Designing a minibinder for a DUF6455 domain-containing protein from Jannaschia

Target sequence: MSRPHPMGDTRTHLMLFRTMAAQTGADTLRAFEEGTLDADGWVDAVERCRDCRWVEGCQRFLARPAEGRKAVPQDCANADLLREIVLPG

Starting binder sequence: LADIREYIRRIRDLLEARGVSSEDTQFAAYFVLVIYREIKRVARDRRLSPAERRRRAEALVREVTPRIAEFADIDPDELDVEDLLAIVEALL

Co-folded model of the target and the binder:
């Protein structure tokens, strides 16, 4: 018998990561299609988010309304990755 | 089907067309990527026989598709399981 999966934790952080990427303009699906983000990188990003100690801050950041892209917050566990995905300029 | 990236895009398009939420669509894609990563590890494990690698890889594929169907409240026959199995065979 397989034991229960901790699906709730993974699902929560997958959604936090996706929402952070969307609000900061880091198109992770485009990056994946272009090959700048591979499967290992995506799984690793979610694992970093699951280990993050800034979850409440992340949720407050994501809840704030904005009219355009938000800057990638320095406290995000995936800040470096997200900045690399956001278009250079 | 050339690779896992195209499979993921097609699954996303299918689920969105069926009205599946963005949350469930993203989770399905992630679940496929987790399994794909594990299959790559299995394919490279020289300690496993070719038959053992095939059995484990196919078991992983057949585990993930009912879970996606359950998440999305769709018939598992709507997933392109045979395309995912073909991608897996190419890794082995």
């Amino acid at each position: 018998m397989s034991r229960p999966h901790p699906m709730g934790d993974t699902r929560t952080h997958l959604m936090l990561f996706r929402t952070m990427a969307a609000q900061t303009g880091a198109d992770t699906l485009r990056a994946f299609e272009e090959g700048t983000l591979d499967a290992d990188g995506w799984v690793d990003a979610v694992e970093r988010c699951r280990d993050c100690r800034w979850v409440e801050g992340c949720q407050r950041f994501l809840a704030r309304p904005a009219e355009g892209r938000k800057a990638v917050p320095q406290d995000c566990a995936n800040a470096d990755l997200l900045r690399e995905i956001v278009l250079p300029g | 089907l050339a690779d896992i990236r195209e499979y993921i895009r097609r699954i996303r398009d299918l689920l969105e067309a069926r009205g599946v939420s963005s949350e469930d669509t993203q989770f399905a894609a992630y679940f496929v990527l987790v399994i794909y990563r594990e299959i790559k590890r299995v394919a490279r494990d020289r300690r496993l026989s070719p038959a053992e690698r095939r059995r484990r890889a196919e078991a992983l594929v057949r585990e993930v598709t009912p879970r996606i169907a359950e998440f999305a409240d769709i018939d598992p026959d709507e997933l392109d399981v045979e395309d995912l199995l073909a991608i897996v065979e190419a890794l082995l």

None of these binders has been made or tested; their structures and binding effects are all predictions.

What do the mutations R12Q and F71Y do to the starting binder?

Prediction: The variant is expected to be a weaker binder. R12, in helix 1, lies against target L29, while F71, in helix 3, only grazes target R11. The variant has no reliable docked position, and neither mutation can be singled out. The starting design remains the parent sequence, the one on which the next variant is built.

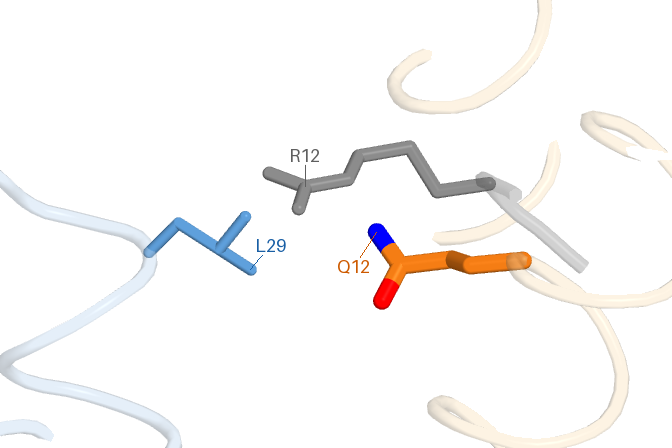
R12Q near target L29, with the old side chain gray, the new one orange and target residues blue. Dashes in these pictures mark polar contacts in a single prediction; a bond that most other predictions lack is treated as absent in the text.

How does R5N, in helix 1, affect the complex?

Prediction: It is predicted to destabilize the complex and is dropped. R5 rests on target F32 and hydrogen-bonds to its backbone. With asparagine, the binder's placement becomes uncertain, perhaps because the shorter side chain cannot do both jobs.

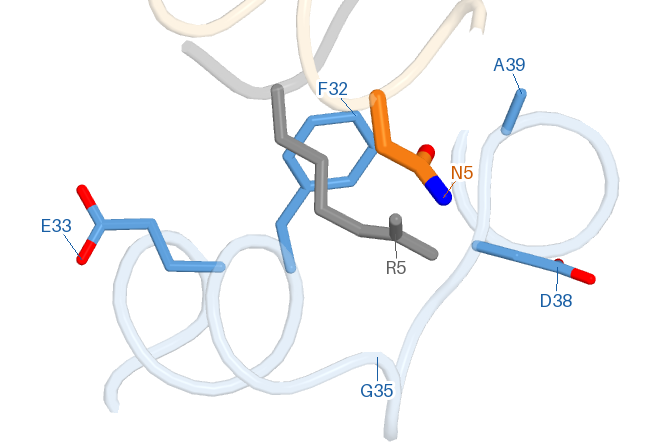
R5N with target F32, E33, G35, D38 and A39.

What happens when R9W, E23P and F71M are combined?

Prediction: Computed binding goes down, and the parent stays. Binder R9 and F71 only brush the target, but E23, in helix 2, packs against target M15. No dependable binding arrangement emerges. Proline may disturb the helix, though it is not tried alone.

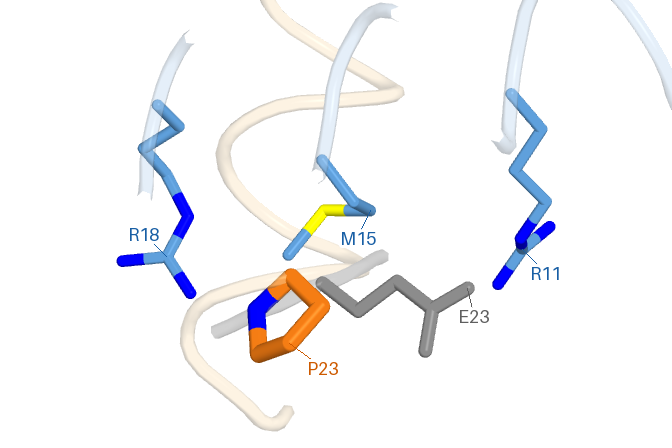
E23P laid onto the parent's pose, with target R11, M15 and R18.

What follows from F27W, in helix 2?

Prediction: This variant is expected to be a much stronger binder and becomes the parent sequence. Phenylalanine packs against target R11 and L14; tryptophan keeps both and also reaches T10, so its larger ring probably covers this patch better. Elsewhere, binder R9 gains packing and a backbone hydrogen bond with target E33, and binder Q26 hydrogen-bonds to target T28.

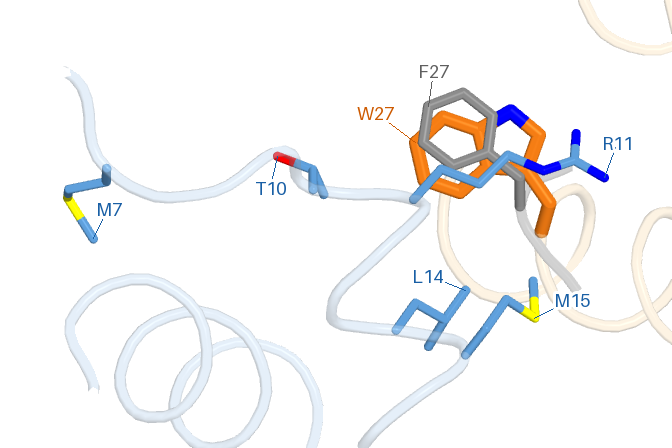
F27W with target M7, T10, R11, L14 and M15.

How does the new parent respond to A29Q, in helix 2?

Prediction: Computed binding falls, so alanine stays. A29 sits just within reach of target L29 and W42, whereas glutamine makes no lasting contact. The new links from binder R9 to target E33 and from Q26 to T28 also disappear.

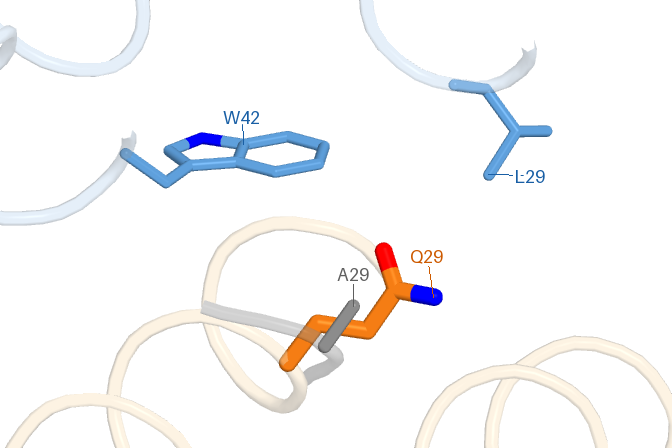
A29Q with target L29 and W42.

What is the effect of R5H?

Prediction: It is predicted to destabilize the complex severely and is discarded. In this parent, R5 lies on target F32 and hydrogen-bonds to the backbones of F32 and L37. Histidine leaves the docking unresolved. Like asparagine, it lacks arginine's reach, and it is usually uncharged.

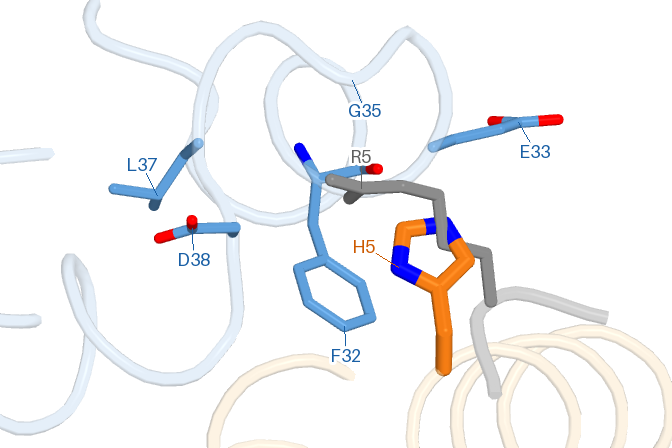
R5H with target F32, E33, G35, L37 and D38.

What about D24N together with L33M, both in helix 2?

Prediction: A much weaker binder is expected, and neither is kept. D24 forms a salt bridge with target R11, and L33 nestles against target F32, A39 and W42. The variant cannot be placed reliably. Asparagine removes the charge behind that bridge, but methionine's fit could also be responsible.

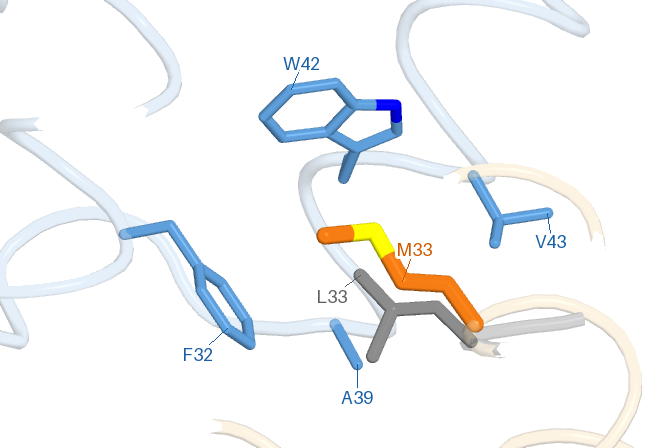
L33M with target F32, A39, W42 and V43.

How does the pair D24R and Y30K fare?

Prediction: Computed binding drops sharply, leaving the parent unchanged. D24R puts a positive charge where the binder paired with target R11. Y30K puts another in place of a helix 2 ring that covers target T10, L14, W42, V43 and V46, a largely nonpolar surface. Either could explain why no convincing complex forms.

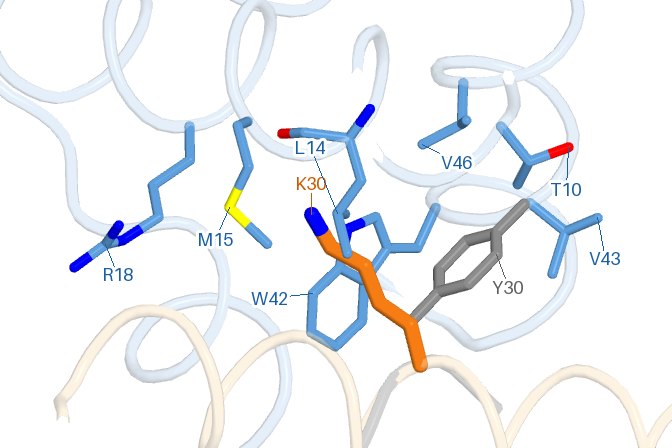
Y30K laid onto the parent's pose, with target T10, L14, M15, R18, W42, V43 and V46.

What does A29H do?

Prediction: The mutation is predicted to destabilize the complex and is set aside. Histidine trades alanine's light touch on target L29 and W42 for no stable contact. Binder R9 lets go of target E33, and Q26 of L14. Together with A29Q, this suggests that larger polar side chains fit poorly here.

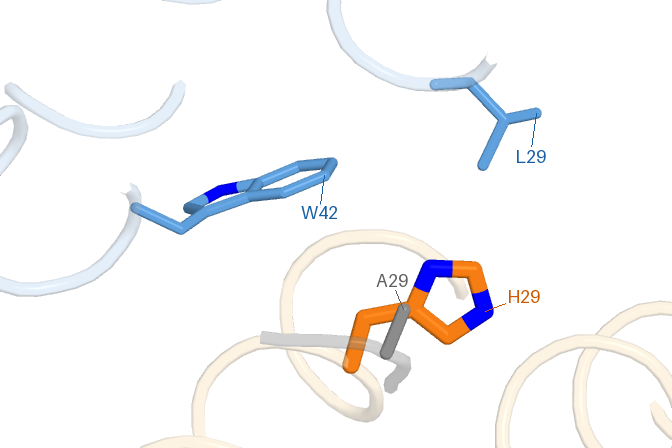
A29H with target L29 and W42.

What comes of R5I, E23D and W27D together?

Prediction: The result is expected to be a far weaker binder, with no trustworthy docking, and is not kept. Isoleucine cannot make R5's side-chain hydrogen bonds. Aspartate shortens E23, which contacts target M15 and pairs with R11. W27D replaces the ring on target T10, R11 and L14 with a small acid. Their separate effects are unknown.

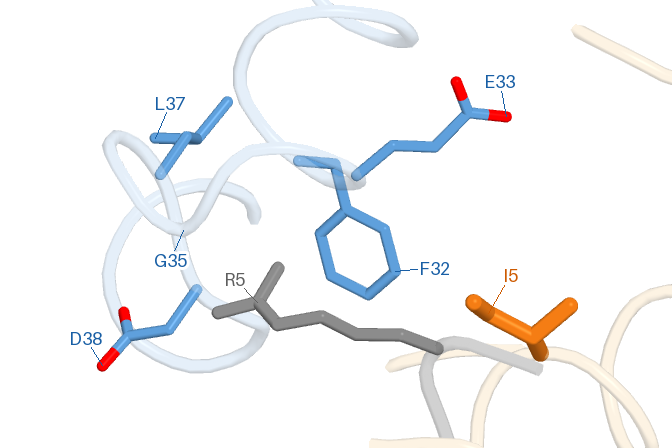
R5I with target F32, E33, G35, L37 and D38.

What does R12Q do on its own?

Prediction: Computed binding goes down steeply, so arginine stays. R12 now both packs against target L29 and forms a salt bridge with target E33. Neutral glutamine cannot form that bridge, a plausible reason why the model no longer settles on a position for the binder.

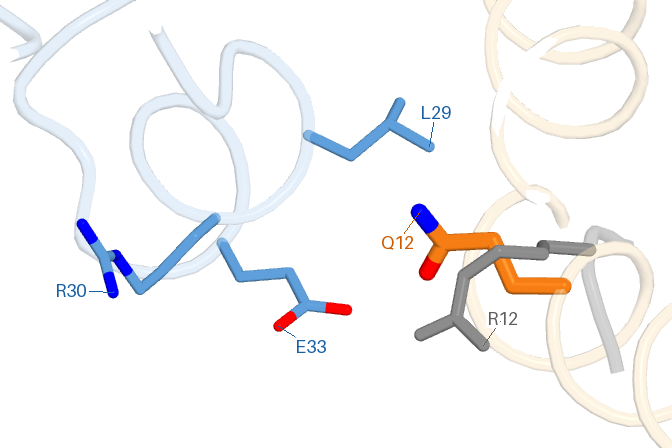
R12Q with target L29, R30 and E33.

How do Q26D and L33A, in helix 2, change the picture?

Prediction: They are predicted to stabilize the complex, and both enter the parent sequence. Q26 touches target L14, M15, R18 and W42 and hydrogen-bonds to T28; aspartate instead concentrates on R18, forming a salt bridge. A33 retains only W42 of leucine's partners, and binder A29 now packs there too. Binder R5, R9 and R12 lose polar links to target F32 and E33. The new bridge or a closer fit may outweigh those losses, but neither mutation is isolated.

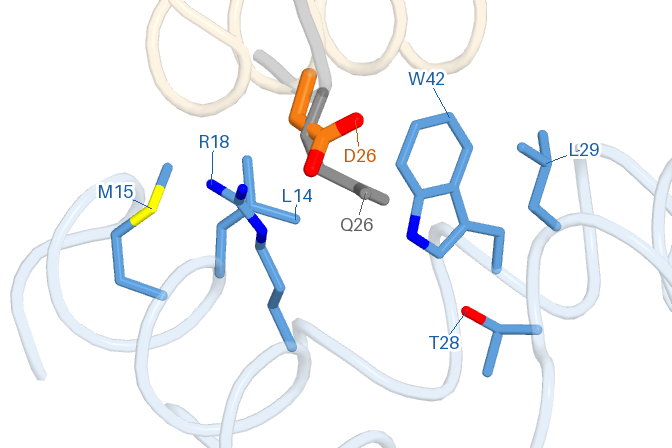
Q26D with target L14, M15, R18, T28, L29 and W42.

What is the effect of combining I8V, Y30F and R37H?

Prediction: Computed binding goes up, and all three are carried forward. V8, in helix 1, still touches target F32. F30 gives up target T10 but keeps the hydrophobic L14, W42, V43 and V46. In helix 2, H37 exchanges arginine's salt bridges with target D44 and E47 for packing and a hydrogen bond with D40, while staying on V43. Binder I4 gains contact with target F32, and R5 regains its backbone bond there. The credit belongs to the set.

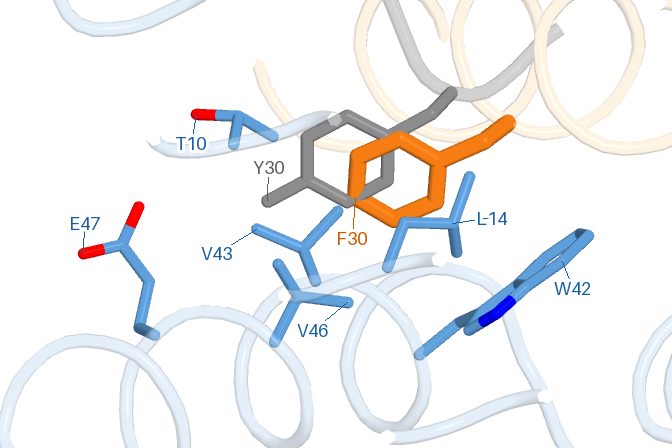
Y30F with target T10, L14, W42, V43, V46 and E47.

What happens with R12K and R53K?

Prediction: Computed binding is essentially unchanged, and the parent is retained. K12 preserves the packing on target L29 and the salt bridge with E33, while losing arginine's contact with the like-charged target R30. Position 53, in helix 3, stays off the interface. Compared with glutamine, lysine suggests that positive charge is what matters at position 12.

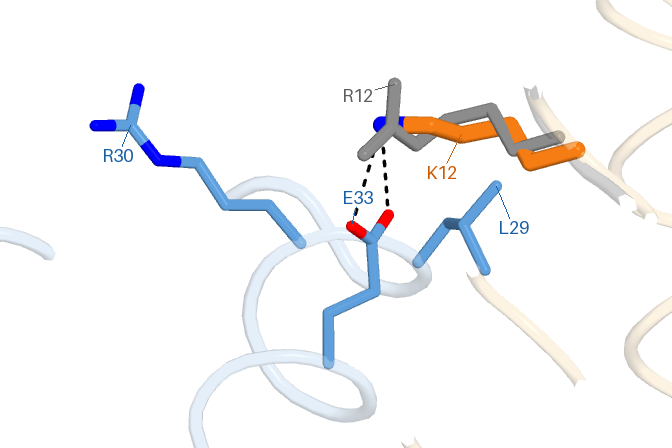
R12K with target L29, R30 and E33.

How does H37M affect the binder?

Prediction: A weaker binder is expected, so histidine remains. Methionine still packs against target D40 and V43 but cannot donate the hydrogen bond to D40, which probably contributes to the decline. Binder I4 also loses target F32, and Y36 loses A39.

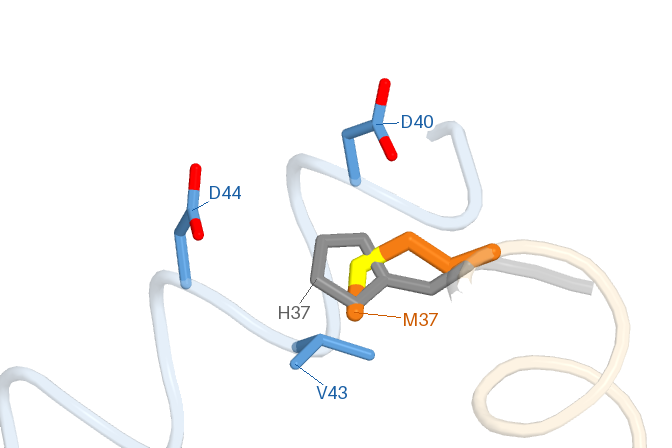
H37M with target D40, V43 and D44.

What do I4L, R47S and A86R do together?

Prediction: They are predicted to destabilize the complex and are not adopted. I4, in helix 1, packs against target F32; leucine does not, although binder R5 picks up that contact. Position 47, in a loop, and position 86, in helix 4, have no persistent target contact before or after. I4L is the likeliest cause, but effects on the binder's fold cannot be excluded.

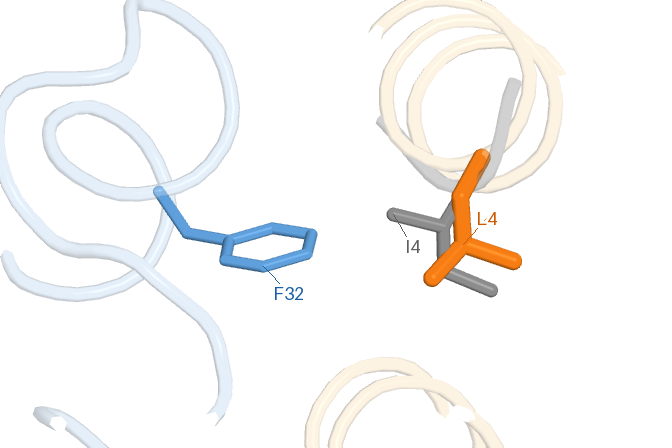
I4L with target F32.

The best design overall carries I8V, Q26D, F27W, Y30F, L33A and R37H. It has a confidently modelled interface and is expected to be a much stronger binder than the starting design.

Final binder sequence: LADIREYVRRIRDLLEARGVSSEDTDWAAFFVAVIYHEIKRVARDRRLSPAERRRRAEALVREVTPRIAEFADIDPDELDVEDLLAIVEALL

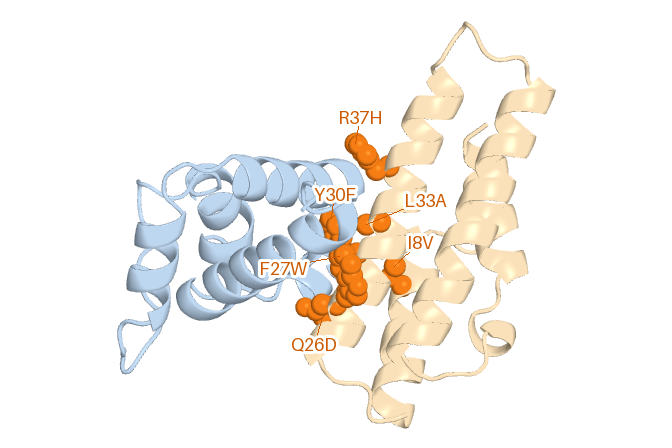
The final complex, with the target pale blue, the binder pale orange and side chains that differ from the start as orange spheres.

What does this target want from a binder?

The predictions favor aromatic rings in the middle of helix 2: tryptophan at 27 against target T10, R11 and L14, and phenylalanine at 30 against L14, W42, V43 and V46. Small alanines at 29 and 33 suit target W42. Around this core, they favor acidic D24 and D26 facing target R11 and R18, and a hydrogen-bonding histidine at 37 facing D40. On helix 1, they favor nonpolar I4 and V8 against target F32, arginine at 5 to reach its backbone, and arginine or lysine at 12 opposite E33. The preferences at 4, 8, 24, 26, 30 and 33 rest on combined mutations and are less certain.

The predictions argue against shortening R5, neutralizing position 12, placing larger polar residues at 29 or using methionine at 37. More tentatively, they disfavor removing the acid at 24 or replacing the rings at 27 and 30 with charged side chains.